Student: The target is PyrR, the bifunctional pyr operon regulator and uracil phosphoribosyltransferase from Gammaproteobacteria: MSNALPDIEPLLETLATEVAAMIDAEGSERCALVGIHQGGAWLARALQQRLALSAEPGTLDIAFYRDDLALGGMQADVRPTRMPINIDGQVIILVDDILYTGRTIRAALNEIFDYGRPAGVRLAVLLERPGRDLPIQADIAAHHIDLPPRQRVKLRGPDPLHLVIEEARS

The starting nanobody, numbered sequentially like the target, is: EVQLQESGGGLVQAGGSLRLSCAASGSSLSGLFTGWYRQAPGKQREVVAVIRKDGSTNYVDSVKGRFTISRDNAKNTVYLQMNSLKPEDTAVYYCNVIIRDGRVYAEWGKGTLVTVSS

The two are predicted to dock like this:
């Protein structure tokens, strides 16, 4: 189908609207936004700003938890994860830019549960692609995009946030 | 079928006050997420204040302590009380409401212009 990219602003509005409704349903004091570095962290900040949320979003660096790390060593000096002080009993709204295979989300869940025992984790993504390797589904996806096999979509930013399509062949 | 109409905008001197109203028809605002947003010329629309289903409120930092959002369920209206107005508050102000009726979407008003002169 068309390779034309959607405008970012309508997608951000959709994402913010759906996240606002989720926060209302769960209760604002029970929810915490957490963004996966880098695109998810940019999006979590944009959501915080658009919804006037008082709490700073948490951030996750999932490099240590990726399943494509073949070596057994721990990575020192990874980008700091910043989680809300007390996630026990809270609903984590996990934010990422693109849901594709689900492997990034699996890594994020591993890291979250090392920090505590949230009551739940909800997944909000800007874009969803077909091609899951894992039984992982977003609770919120602003847009579904289906790209040819050699193309991928990336979120660039933070100022301005915008989407690009990249060709794998060069 | 929900329609929103803002009113109360106008020209005001810096340091002055205005009260914006957002009247709804076609659905009750009770228990709905409602917000006030603004768009200055050449800028993107930004949030000013929100009031949630449970009545809790939040504000963008630049208006904290000066603006107050409230909801009057009997009049089906959301208000924005704006005090200590500054020239940088000049914008078209919009209200919205988030609707859940099989899907989740926002309805927006047409906007009301606020001009703050120095």
């Amino acid at each position: 189908m068309s390779n034309a990219l959607p405008d970012i602003e309508p997608l951000l509005e959709t994402l913010a609207t759906e996240v606002a409704a989720m926060i209302d349903a769960e209760g604002s004091e029970r929810c915490a936004l957490v963004g996966i570095h880098q695109g998810g962290a940019w999006l979590a900040r944009a959501l915080q700003q658009r919804l006037a949320l008082s709490a700073e979003p948490g951030t996750l660096d999932i490099a240590f938890y990726r399943d494509d790390l073949a070596l057994g060593g721990m990575q020192a000096d990874v980008r700091p994860t910043r989680m809300p002080i007390n996630i026990d009993g809270q609903v984590i709204i996990l934010v990422d830019d693109i849901l594709y295979t689900g492997r990034t989300i699996r890594a994020a869940l591993n890291e979250i549960f090392d920090y505590g025992r949230p009551a739940g984790v909800r997944l909000a993504v800007l874009l969803e692609r077909p091609g899951r390797d894992l039984p992982i589904q977003a609770d919120i996806a602003a847009h579904h995009i289906d790209l040819p096999p050699r193309q991928r979509v990336k979120l660039r930013g933070p100022d301005p946030l915008h989407l690009v399509i990249e060709e794998a062949r060069s | 079928e929900v329609q929103l109409q803002e009113s109360g905008g106008g020209l005001v001197q810096a340091g002055g006050s205005l009260r914006l109203s957002c009247a709804a028809s076609g659905s009750s605002l009770s228990g709905l997420f409602t917000g006030w947003y603004r768009q200055a010329p050449g800028k993107q629309r930004e949030v000013v204040a929100v009031i949630r289903k449970d009545g809790s409120t939040n504000y963008v930092d630049s208006v904290k302590g000066r603006f107050t959002i409230s909801r009057d369920n009997a009049k089906n209206t959301v208000y924005l009380q704006m005090n200590s107005l500054k020239p940088e508050d000049t914008a078209v102000y919009y209200c919205n409401v988030i609707i859940r009726d099989g899907r989740v979407y926002a309805e927006w008003g047409k906007g009301t212009l606020v001009t703050v002169s120095s």

Tutor: Every structure and outcome here comes from computational prediction, not from an experiment.

Student: The binder's Y59, in CDR2, grazes the target's A52. Is Y59->R a predicted improvement or a regression?

Tutor: Neither; it performs on par. The arginine finds no stable contact, although the binder's V50 now rests against A52. Position 59 seems peripheral, and we keep the starting sequence as the working design.

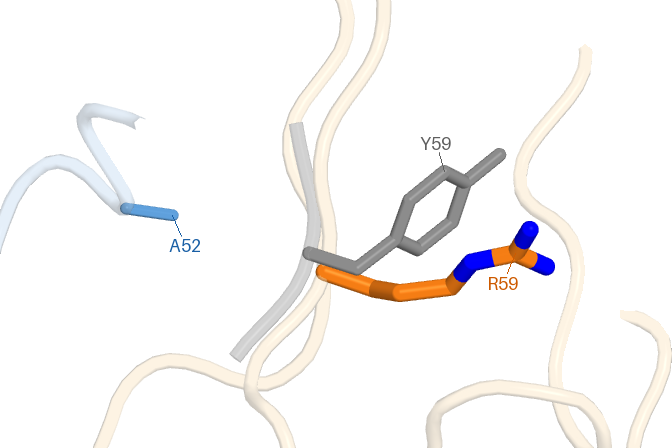
Y59->R near the target's A52, with the old side chain gray, the new one orange and target residues blue. The close-ups each come from a single predicted structure, whose polar contacts are dashed; the text goes by what most predictions agree on, which may be fewer bonds.

Student: N58, next door, packs against the target's A52. Does N58->E hurt or help?

Tutor: It hurts predicted binding, so N58 stays. Glutamate still packs there, so the contacts don't explain the loss. Perhaps a negative charge sits poorly near the target's backbone carbonyls, to which an amide could donate a hydrogen bond.

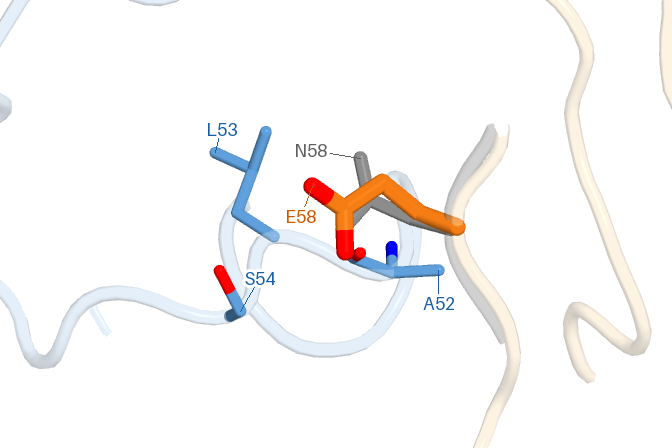
N58->E with the target's A52, L53 and S54.

Student: In CDR3, R100 just brushes the target's A21. What would you expect from R100->K?

Tutor: Roughly unchanged binding. Lysine brushes the target's A25 instead, and neither positive side chain appears to contribute much here. We leave R100.

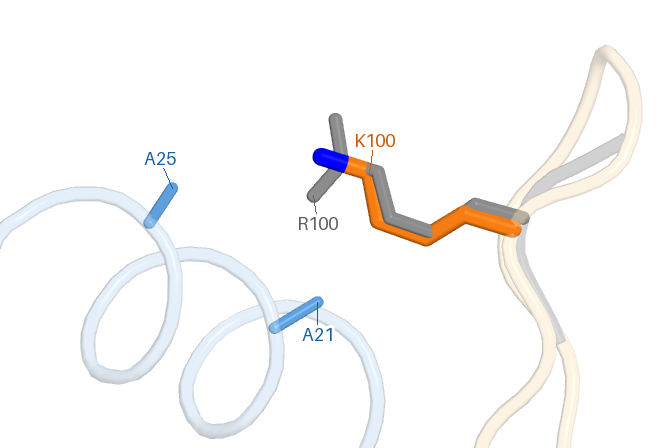
R100->K with the target's A21 and A25.

Student: Y105, also in CDR3, lightly touches the target's T17. Is Y105->F a step forward or back?

Tutor: Neither, by prediction, and it isn't kept. Phenylalanine makes the same faint contact, which suggests the tyrosine's hydroxyl is dispensable.

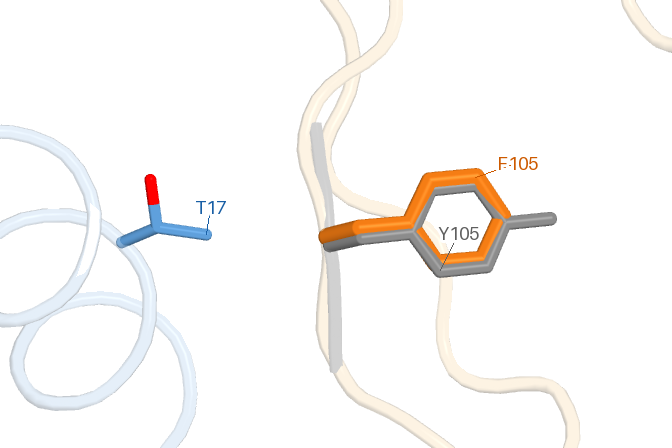
Y105->F beside the target's T17.

Student: The next mutant combines R52->K, S56->T and Y105->H. In CDR2, R52 skims the target's I23, D24, S28, L51, A52 and L53, and S56 skims S28; Y105 is by T17. Do they hurt or help?

Tutor: They hurt predicted binding badly, and all are dropped. The binder no longer has a reliable placement on the target, so there are no new contacts to read, and we can't single out one mutation.

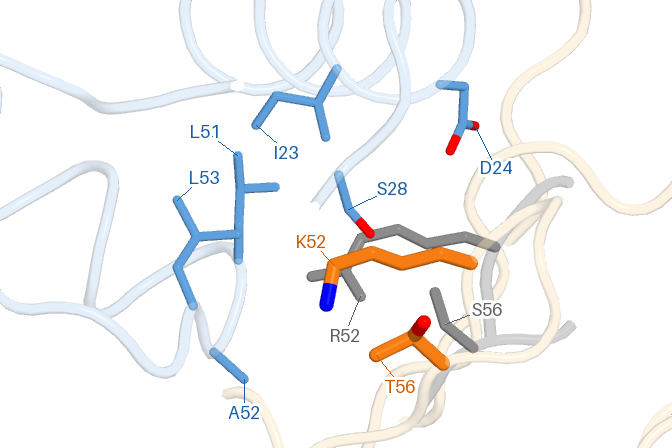
R52->K and S56->T with the target's I23, D24, S28, L51, A52 and L53.

Student: A106, in CDR3, makes slight contact with the target's T17. What should I expect from A106->S?

Tutor: Expect stronger binding, probably. Serine packs against T17 and hydrogen-bonds to the target's E13, so a small hydroxyl seems well suited to this polar stretch of helix. Elsewhere, the binder's Y37 gains a hydrogen bond to the target's R50 backbone and V50 meets A52, while F33 loses its packing on A20 and D24. This becomes the working design.

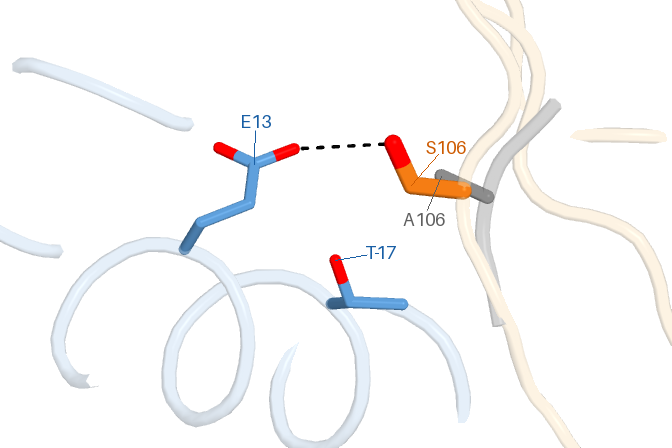
A106->S with the target's E13 and T17.

Student: Now V50->A, N58->D and S106->N together. V50 and N58 in CDR2 both lie against the target's A52, N58 also bonding to its backbone, and S106 engages E13 and T17. Improvement or regression?

Tutor: A large predicted regression, with no trustworthy bound structure, so none is kept. Alanine offers less packing, aspartate cannot donate asparagine's hydrogen bond, and asparagine is bulkier than serine. Any of these could be responsible.

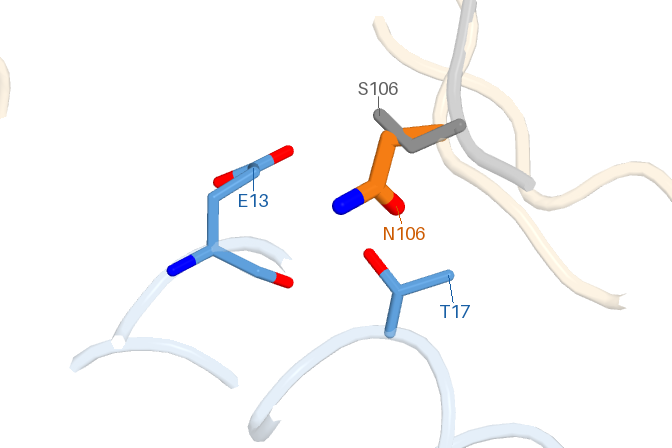
S106->N with the target's E13 and T17, the mutant overlaid on the earlier design's pose.

Student: In the working design, F33 of CDR1 packs against the target's L51. Does F33->G help or hurt?

Tutor: It hurts severely in the prediction, leaving the binder's position uncertain. Glycine removes the whole ring, probably opening a gap against that leucine, and may loosen the backbone too. F33 stays.

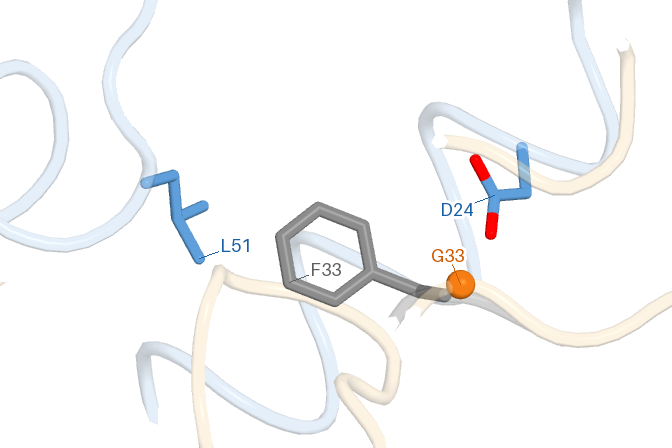
F33->G with the target's D24 and L51, the mutant overlaid on the earlier design's pose.

Student: What would you expect if that same ring on L51 were replaced through F33->L?

Tutor: Expect much weaker binding, again without a dependable pose. Being hydrophobic is apparently not enough; both substitutions suggest that the ring's size and flat shape matter. We keep phenylalanine.

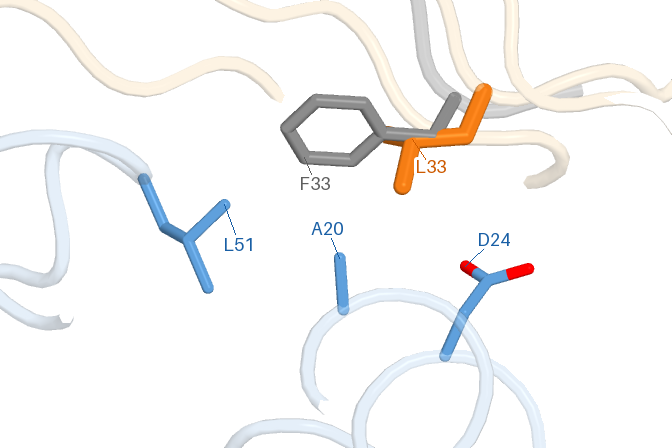
F33->L with the target's A20, D24 and L51.

Student: S106 bonds to the target's E13 and packs on T17. Is S106->G an improvement or a regression?

Tutor: A steep predicted regression, with no convincing complex, so serine remains. Alanine also lacked the hydroxyl and still gave a pose, so the lost hydrogen bond is unlikely to be the whole story. Glycine may also give up packing and make CDR3 too flexible.

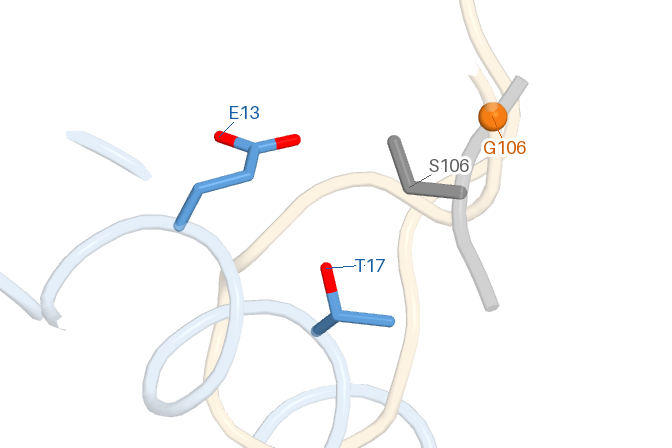
S106->G with the target's E13 and T17, the mutant overlaid on the earlier design's pose.

Student: Y105 still only grazes the target's T17. Does Y105->W hurt or help?

Tutor: It helps predicted binding and joins the working design. Tryptophan touches T17 just as lightly, so the contacts offer no explanation. The larger ring might steady CDR3, but that is a guess.

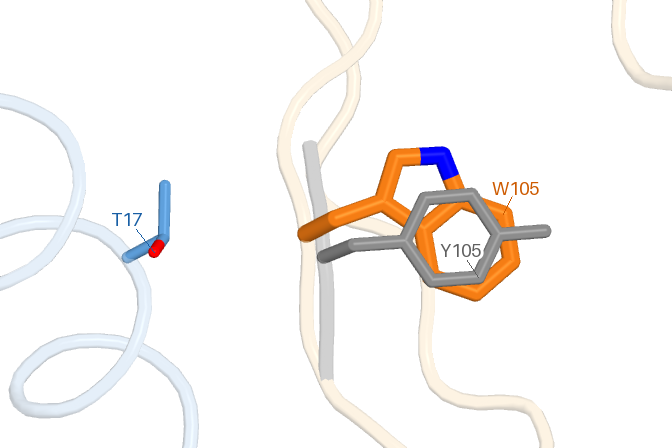
Y105->W beside the target's T17.

Student: The binder's R52 now hydrogen-bonds to the backbone of the target's L51 and A52. What do you expect from R52->W?

Tutor: Stronger binding, probably. Tryptophan packs against the target's A20, I23, S28 and L53, and the binder's F33 and K53 gain backbone hydrogen bonds with D24. The binder's V47 takes up packing on the target's R50 as Y37 lets go of it, and V50 leaves A52. A broad ring on this largely nonpolar patch seems worth more than arginine's hydrogen bonds. We carry W52 forward.

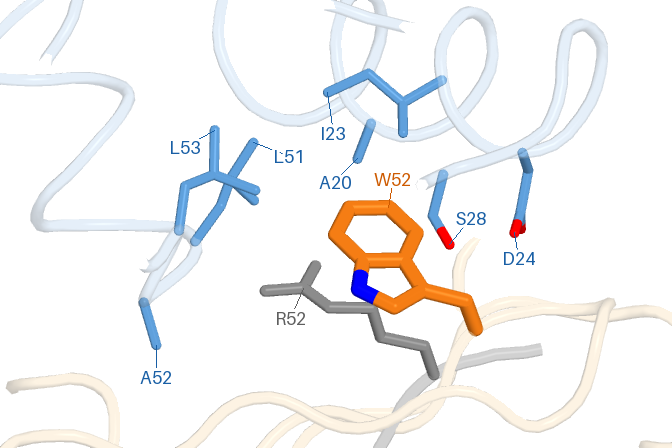
R52->W with the target's A20, I23, D24, S28, L51, A52 and L53.

Student: K53, in CDR2, packs on the target's D24 and has that backbone hydrogen bond. Is K53->R better or worse?

Tutor: Neither; it is predicted to be on par, so lysine stays. The hydrogen bond survives, as suits one made through the backbone. The packing on D24 goes, along with F33's on L51, at no evident cost.

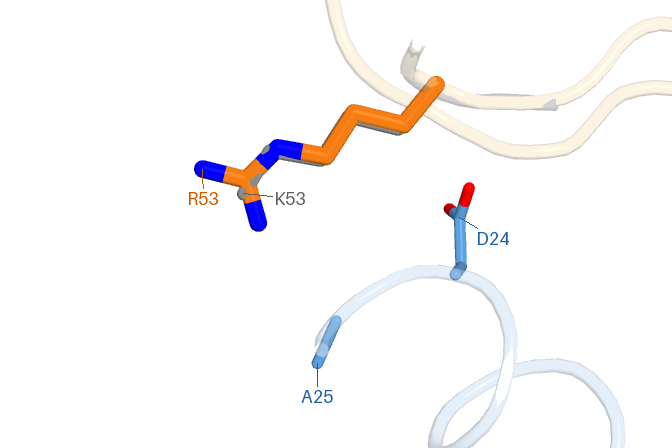
K53->R with the target's D24 and A25.

Student: S106 currently hydrogen-bonds to the target's T17. Does S106->R help or hurt?

Tutor: Neither, in the prediction. Arginine keeps that bond, packs on T17 and forms a salt bridge with the target's E13. However, the binder's W108 loses its bond to E13, and F33 its contact with L51. Gains and losses may cancel, and we retain serine.

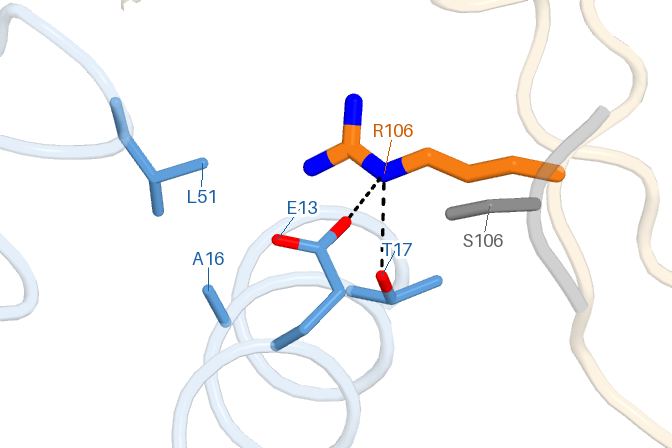
S106->R with the target's E13, A16, T17 and L51.

Student: Y59 remains in faint contact with the target's A52. What would you expect from Y59->N?

Tutor: Expect about the same binding, so Y59 stays. Like arginine, asparagine makes no lasting contact. The binder's V50 regains A52 and N58 trades packing there for a bond to its backbone, while F33 loses L51 and R100 loses a bond to A21. These shifts appear to balance out.

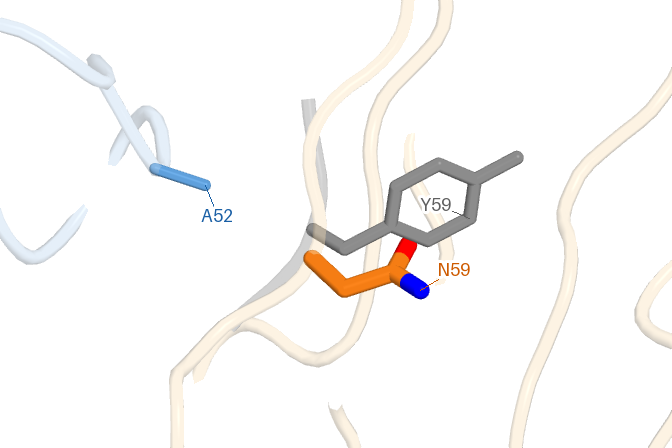
Y59->N near the target's A52.

Student: Take L32->V, S56->N and R100->A together. L32 in CDR1 brushes the target's D24, S56 hydrogen-bonds to S28, and R100 to the backbone of A21. Improvement or regression?

Tutor: A predicted improvement, and all three are kept. N56 bonds to both S28 and E29 of the target and packs on E29, while V32 and A100 only graze D24 and A21. The binder's Y37 recovers the target's R50 and V50 recovers A52, though V47 leaves R50 and S106 loses its bond to T17. The amide's longer reach is a plausible reason, but no mutant tests it alone.

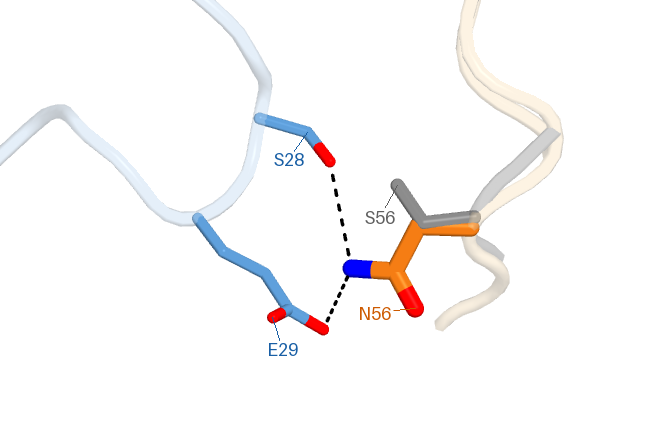
S56->N with the target's S28 and E29.

Student: Which design is best overall?

Tutor: That last mutant, carrying L32->V, R52->W, S56->N, R100->A, Y105->W and A106->S. It has a confidently modelled interface and is predicted to bind far better than the start: EVQLQESGGGLVQAGGSLRLSCAASGSSLSGVFTGWYRQAPGKQREVVAVIWKDGNTNYVDSVKGRFTISRDNAKNTVYLQMNSLKPEDTAVYYCNVIIADGRVWSEWGKGTLVTVSS

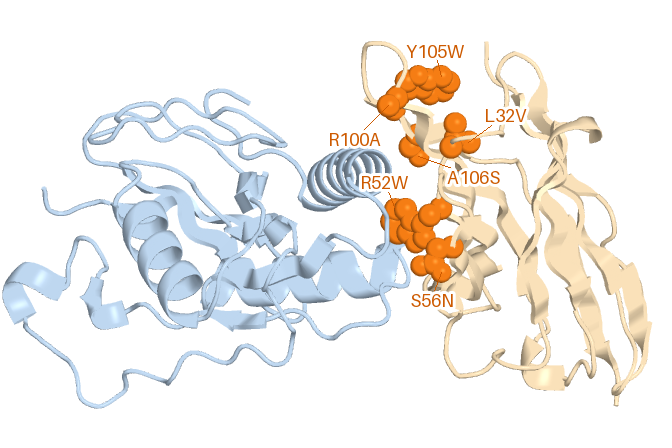
The final complex, with the target pale blue, the binder pale orange and the side chains that differ from the start as orange spheres.

Student: So what does this target want from a binder?

Tutor: The predictions favor two aromatic anchors: F33 against the target's L51, and W52 across the patch around A20, I23 and L53. The binder's V47, V50 and N58 cover the target's A52, while I98 and V104 lay nonpolar side chains along the helix from T17 to A21.

Around these, the predictions favor hydrogen bonding. The binder's D54 and N56 engage the target's S28, with N56 also reaching E29; Y37 and N96 hold the target's R50; and S106 and W108 meet E13. Serine or arginine serves at 106, and tryptophan is preferred at 105 for unclear reasons. Positions 53, 59 and 100 tolerate the substitutions tried.

The predictions argue against shrinking F33, putting glycine at 106 or placing an acidic side chain at 58.